Substitutions in a nanobody against a Rhodopirellula baltica PEP-CTERM protein

The surface this nanobody covers is a patch of strands and adjoining loops on a PEP-CTERM domain protein from Rhodopirellula baltica. It mixes exposed backbone, small hydroxyl side chains and hydrophobic residues, with acidic residues along one loop. All structures and outcomes here are computed from modelled interfaces, and none is measured.

Target sequence: MKLDAAITYSLDAVPDSGAFTSGQTISLQLILRENDDGLGGNPSTSLVNGDGLFGFAARLERTTGDAILSNFELADGFSASLGPNPTPNPTETPALWEFNFQSSNPLGDSPGFGTSLTSFVVGTVDVTFGALATTFTTGNLSNPLPNNIGIGQNVANFRSDSITTYGNASFDVTAVPEPSSLALVGVACSAFVLRHCRRKRRCVVLPQKLI

Starting nanobody: QVQLVESGGGLVQAGDSLRLSCAASGRTKFIYVMAWFRQAPGKEREFVAAINLLSGSTYYADSVRGRFTISKDNAKNTVNLRMNSLKSEDTAIYYCAAARPGSIDLTPPEEDYKYWGQGTQVTVSS

Numbering runs sequentially along each chain, without an antibody scheme. In the starting model, the nanobody's CDR1 lies against target Glu73 to Asp76, Val121 and Thr124, CDR2 reaches target Val14, Asp16 and Gln29, and CDR3 follows target Thr115 to Val121. Substitutions are always in the binder. Each trial is compared with the reference, the best design so far.

In trial 1, if the binder undergoes Leu54Asn and Ser103Val, its complex with the target is predicted to form about as readily. In CDR2, Leu54 rests against target Val14, Asp16 and Gln29, whereas the polar asparagine only grazes the latter two. In CDR3, Val103 adds target Phe120 to the existing Leu117 contact, but binder Asp105 loses its hold on target Leu117 and Thr118. Gains and losses may cancel. The starting design remains the reference.

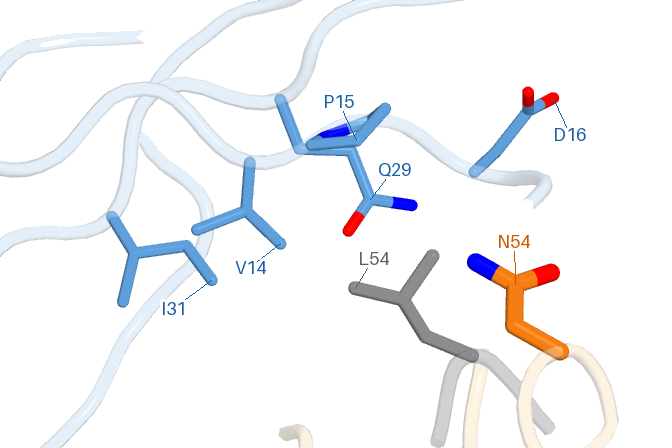
Leu54Asn near target Val14, Asp16 and Gln29, with the old side chain gray, the new one orange and target residues blue. Dashes in these pictures mark polar contacts in a single prediction; a bond that most other predictions lack is treated as absent in the text.

Trial 2 pairs Ser103Ala with Ile104Thr, which probably improves binding, according to the model. Ala103 touches target Phe120 as well as Leu117. Ile104 lies against target Ile31 and Ser119, while threonine hydrogen-bonds to Ser119 through both backbone and side chain. Binder Asp105 also settles against target Thr118 and Ser119, and binder Asp112 bonds to the backbone of target Ser116. CDR3 seems to fit the strand more closely, though neither substitution can take sole credit. Both enter the reference.

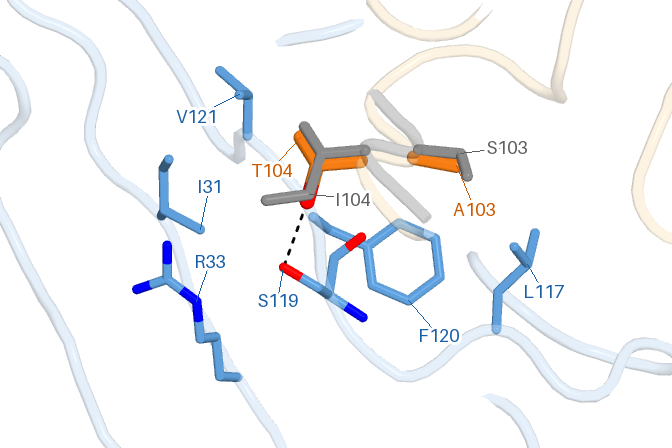
Ile104Thr and Ser103Ala beside target Ile31, Leu117, Ser119 and Phe120.

Trial 3 makes Pro109Arg in CDR3, which for this binder is predicted to help binding. Proline only brushes target Ser116, whereas arginine hydrogen-bonds to it. The benefit could come from that bond or from freeing the loop of proline's backbone constraint. Arg109 is carried forward.

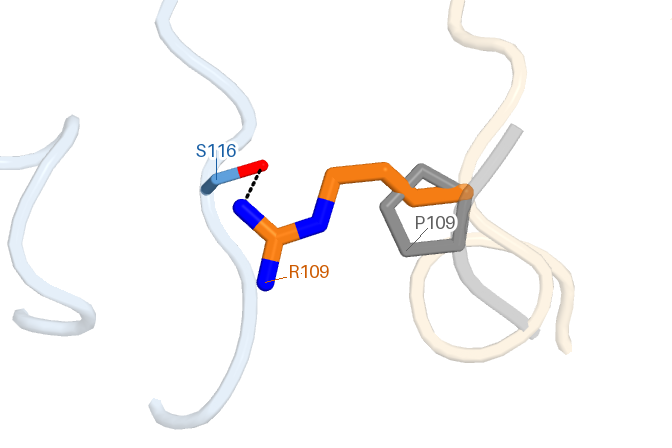
Pro109Arg beside target Ser116.

The Tyr32Phe variant of trial 4 is expected to leave the binder less able to bind the target. Either ring in this CDR1 position lies against target Gln29 and Val121, so the local contacts do not explain why the hydroxyl matters. Farther away, binder Arg100 and Ala103 lose touch with target Leu117, which may reflect a shift in seating. Tyr32 stays.

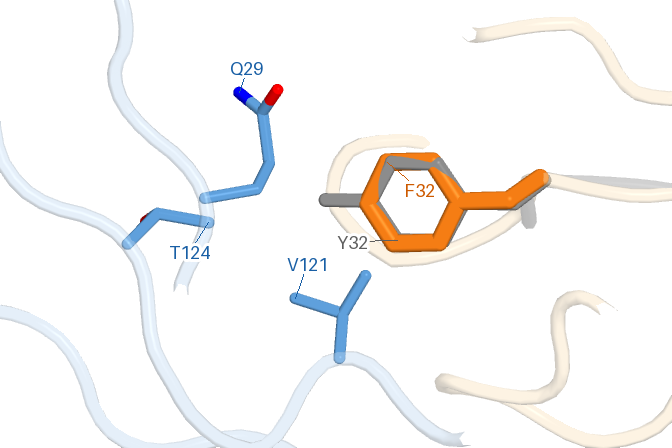
Tyr32Phe among target Gln29, Val121 and Thr124.

In trial 5, if the binder undergoes Leu54Asn, Thr104Leu, Asp105Leu and Asp112Phe, the complex is predicted to form far less readily. The model finds no reliable placement for the variant. In the reference, the three CDR3 residues hydrogen-bond to target Ser116, Thr118 and Ser119, and hydrophobic side chains cannot do the same. That is a plausible cause, but the individual effects cannot be separated. The reference is unchanged.

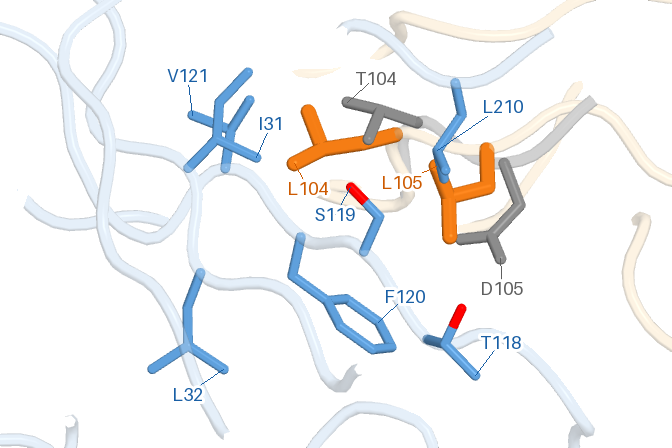
Asp105Leu and Thr104Leu near target Thr118, Ser119 and Phe120, with the variant laid onto the earlier design's pose.

Trial 6 combines Ser57Gly and Arg109Thr, which in the model probably makes little difference to binding. Ser57 in CDR2 only skims target Ile211, and glycine makes no lasting contact. Thr109 gives up the hydrogen bond to target Ser116 at no evident cost, suggesting that the gain in trial 3 owes more to removing proline than to that bond. The reference keeps Ser57 and Arg109.

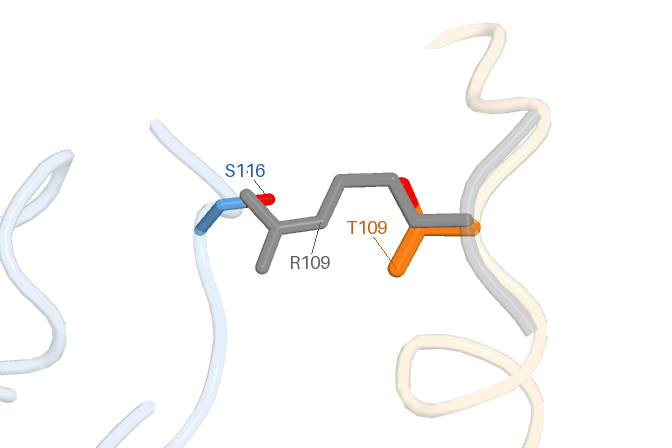
Arg109Thr beside target Ser116.

Trial 7 makes Phe30Arg, which for this binder is predicted to hinder binding severely. The CDR1 phenylalanine lies across target Glu73, Leu74, Ala75, Val121 and Thr124, while the arginine variant has no dependable bound pose. In this background, a flexible charged side chain apparently fails to make up for the ring's broad packing. Phe30 stays.

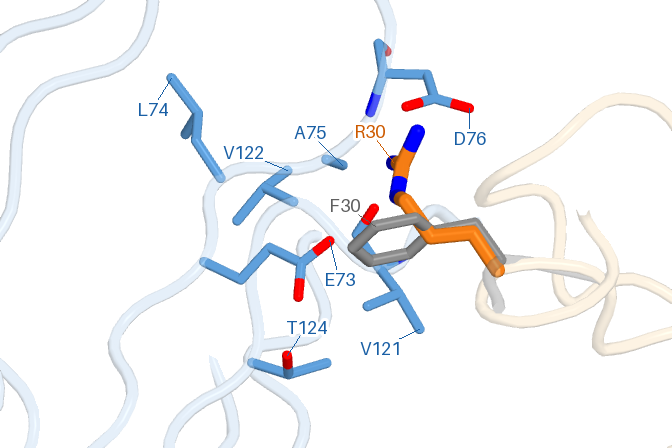
Phe30Arg near target Glu73 to Asp76, Val121 and Thr124, with the variant laid onto the earlier design's pose.

The Asp105Thr variant of trial 8 is expected to leave the binder much less able to bind. Asp105 fits against target Leu117, Thr118 and Ser119, bonding to the backbone of the latter two and to the Thr118 side chain. Threonine keeps the backbone bonds and the Leu117 contact but loses the rest. The site seems to need the shape and hydrogen-bond acceptors of a carboxylate, beyond mere polarity. Asp105 is retained.

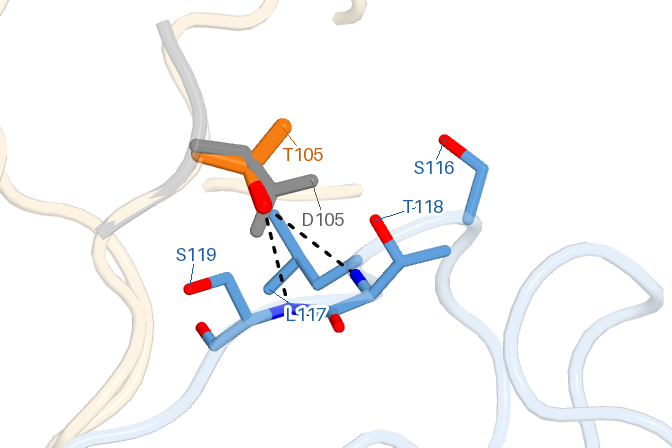
Asp105Thr along target Ser116 to Ser119.

In trial 9, if the binder undergoes Phe30Ala, the complex is predicted to form far less readily. Alanine keeps none of the ring's contacts, and neighbouring binder Lys29 loses its packing against target Glu73 and Thr124 and its hydrogen bond to Thr124. The ring therefore appears to steady this part of CDR1 as well as covering target surface. The substitution is dropped.

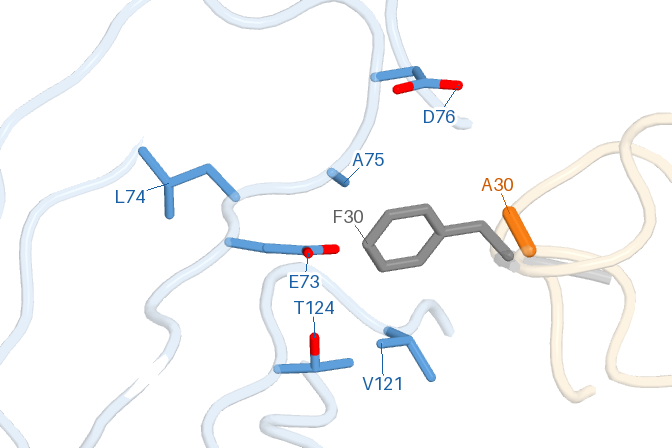
Phe30Ala facing target Glu73 to Asp76, Val121 and Thr124.

Trial 10 makes Arg100Lys, which probably has little effect on modelled binding. Arginine at this CDR3 position lies against target Thr115 and Leu117, and lysine keeps only Thr115. Both are long and positively charged, and the guanidinium group seems to add nothing essential. The reference keeps Arg100.

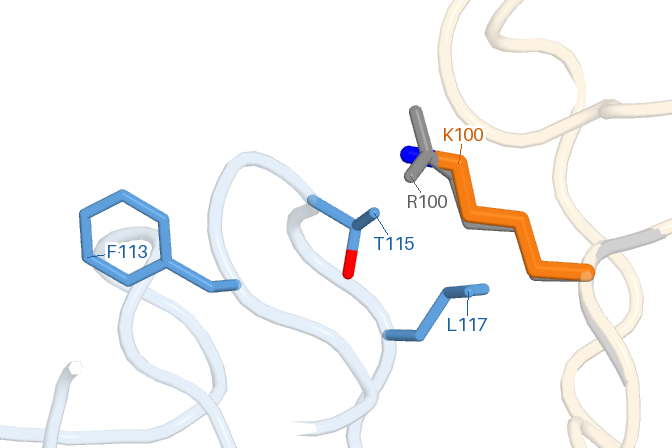
Arg100Lys near target Phe113, Thr115 and Leu117.

Trial 11 makes Thr104Ser, which for this binder is predicted to hinder binding greatly. Serine preserves the hydrogen bonds to target Ser119, and the changes elsewhere are small, so the contacts do not account for the loss. Threonine's branched side chain may favor the extended backbone needed to pair with a strand, or its methyl may fill space that serine leaves empty. Thr104 stays.

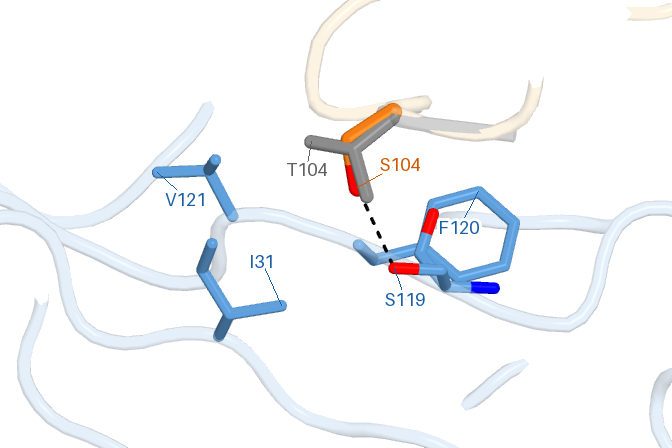
Thr104Ser near target Ile31, Ser119, Phe120 and Val121.

The Asp112Leu variant of trial 12 is expected to leave the binder far less able to bind. Leucine trades aspartate's hydrogen bonds with target Ser116 for packing against target Thr115, while still touching Leu117. Binder Arg109 gains a bond to the Thr115 backbone, but binder Arg100 and Ala103 leave target Leu117, and binder Asp105 loses its bond to the target Thr118 side chain. Asp112 may help hold CDR3 in register, and it is kept.

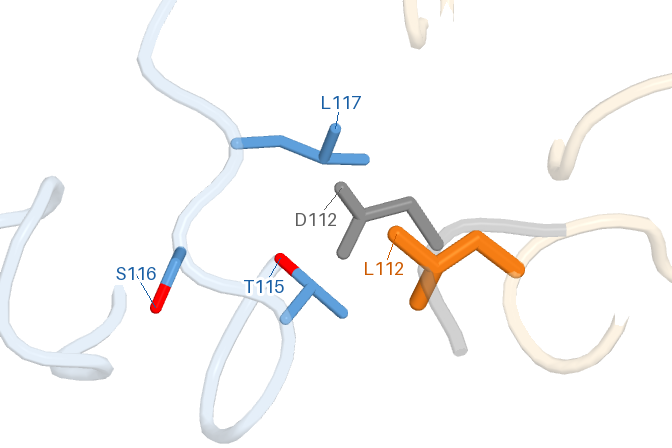
Asp112Leu beside target Thr115, Ser116 and Leu117.

In trial 13, if the binder undergoes Ser57Thr, the complex is predicted to form about as readily. The faint contact with target Ile211 disappears, as it does with glycine, so this CDR2 position appears peripheral. The reference is unchanged.

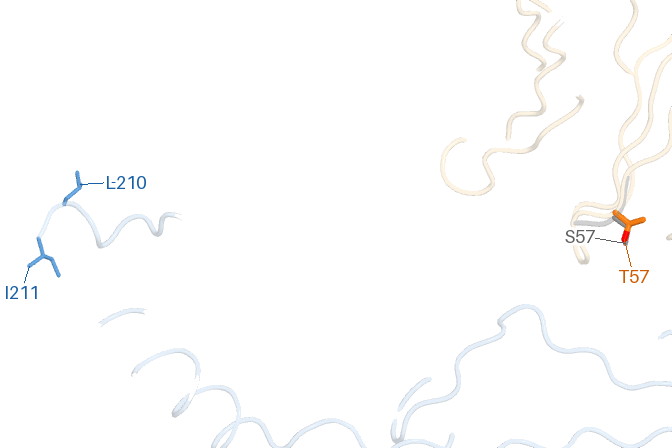
Ser57Thr near target Leu210 and Ile211.

Trial 14 makes Asp105Lys, which the model suggests impairs binding severely. No trustworthy pose emerges. Lysine is longer and oppositely charged, and it donates hydrogen bonds where aspartate accepts them, so it is probably a poor partner for target Thr118 and Ser119. Asp105 stays.

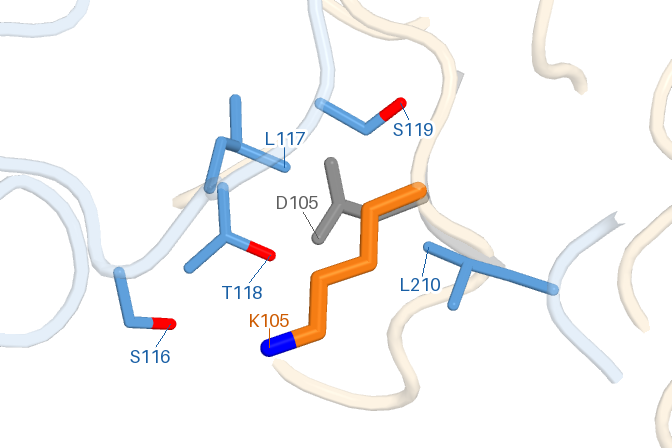
Asp105Lys along target Ser116 to Ser119, with the variant laid onto the earlier design's pose.

Trial 15 pairs Tyr32Leu with Asp105His, which for this binder is predicted to hinder binding greatly. The variant cannot be placed with confidence. It gives up both the ring against target Gln29 and Val121 and the carboxylate at target Thr118 and Ser119. Other substitutions at each position are unfavorable alone, so either could be responsible. Neither is kept.

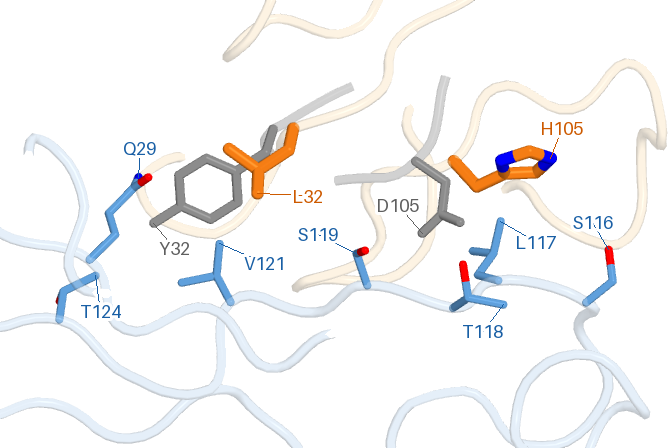
Asp105His and Tyr32Leu near target Gln29, Ser116 to Ser119, and Val121.

The trial 16 variant, with Phe30Arg, Ser55Asp, Ala99Leu and Arg100Lys, is expected to leave the binder better able to bind. Arg30 gives up the ring's packing and forms a salt bridge with target Asp76, which binder Arg27 releases. Binder Lys29 loses its hydrogen bond to target Thr124. Position 55 in CDR2 makes no steady target contact before or after, Leu99 in CDR3 newly grazes target Leu117, and Lys100 keeps arginine's contacts with target Thr115 and Leu117.

Since Phe30Arg alone is strongly unfavorable and Arg100Lys alone is neutral, the gain appears to depend on the combination. Asp55 or Leu99 might adjust the loops so that Arg30 can reach its partner, but no trial isolates either. All four substitutions enter the reference.

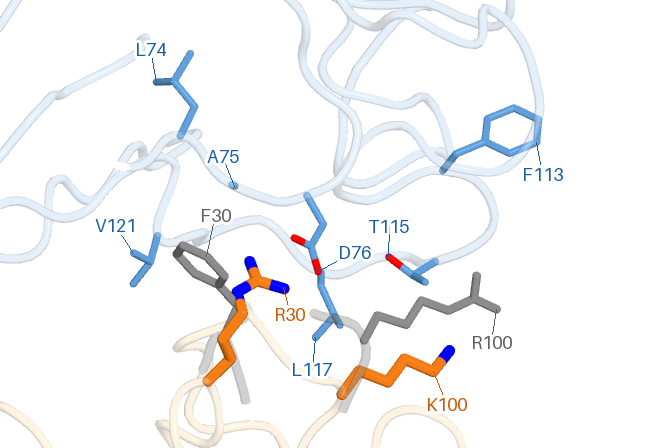
Phe30Arg and Arg100Lys with target Ala75, Asp76, Thr115 and Leu117.

In trial 17, if the binder undergoes Tyr32Gly, the complex is predicted to form far less readily. Tyrosine in this reference rests on target Val121, and glycine loses that contact. Binder Thr104 gains a bond to the backbone of target Ser119, which does not compensate. Removing the ring probably leaves a gap and loosens CDR1. Tyr32 stays.

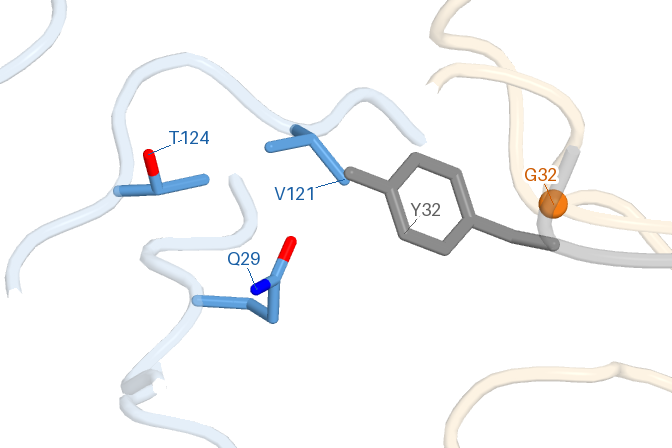
Tyr32Gly near target Gln29, Val121 and Thr124.

Trial 18 combines Tyr32Arg, Leu54Ile, Gly102Arg and Asp105Gly, which the model suggests impairs binding severely. No credible pose is found. The variant removes the ring on target Val121 and the carboxylate at target Thr118 and Ser119, and reshapes the side chain touching target Gln29. It also adds bulk where binder Gly102 pairs with the Val121 backbone. The blame cannot be apportioned, and none is kept.

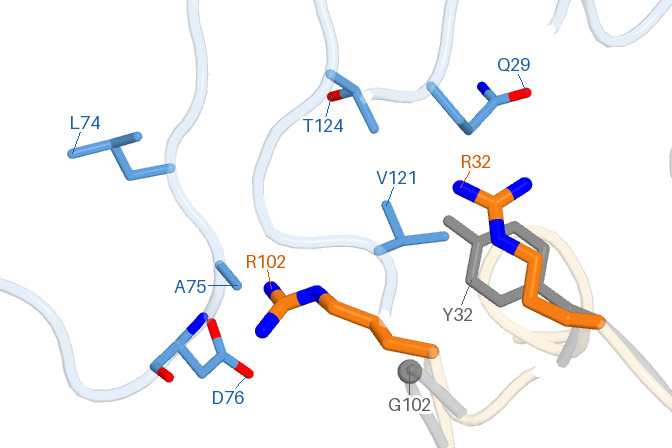
Gly102Arg and Tyr32Arg near target Gln29, Asp76 and Val121, with the variant laid onto the earlier design's pose.

The best design overall is that of trial 16, carrying Phe30Arg, Ser55Asp, Ala99Leu, Arg100Lys, Ser103Ala, Ile104Thr and Pro109Arg. It is predicted to bind far better than the start, and its interface is modelled with confidence.

Final nanobody: QVQLVESGGGLVQAGDSLRLSCAASGRTKRIYVMAWFRQAPGKEREFVAAINLLDGSTYYADSVRGRFTISKDNAKNTVNLRMNSLKSEDTAIYYCAALKPGATDLTPREEDYKYWGQGTQVTVSS

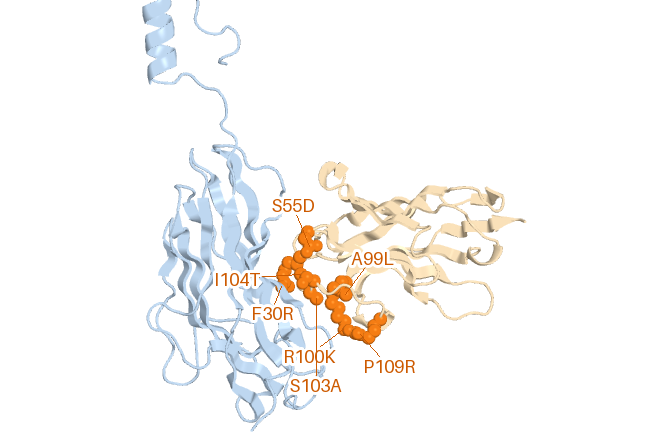
The whole final complex, with the target pale blue, the binder pale orange and side chains that differ from the start as orange spheres.

The predictions favor, above all, a CDR3 that hydrogen-bonds along target Thr118 to Val121. Binder Gly102 pairs with the Val121 backbone, Ala103 rests on Leu117 and Phe120, Thr104 bonds to Ser119, and Asp105 engages Thr118 and Ser119. Even conservative replacements are costly in the models, namely serine at binder position 104 and threonine at 105, and no variant lacking Asp105 fares well. Aspartate is also preferred to leucine at binder position 112, beside target Leu117.

In CDR1, the predictions favor tyrosine at position 32 against target Val121, and basic side chains facing the target's acidic loop, with Lys29 on Glu73 and Arg30 on Asp76. Arg30 is favored only with its trial 16 companions, and without them phenylalanine is preferred. There is more latitude at binder position 57, at 100, where arginine or lysine serves, and at 109, where arginine or apparently threonine does. The changes to avoid are hydrophobic replacements for the hydrogen-bonding CDR3 residues, charge reversal at 105, and stripping the side chain from position 30 or 32.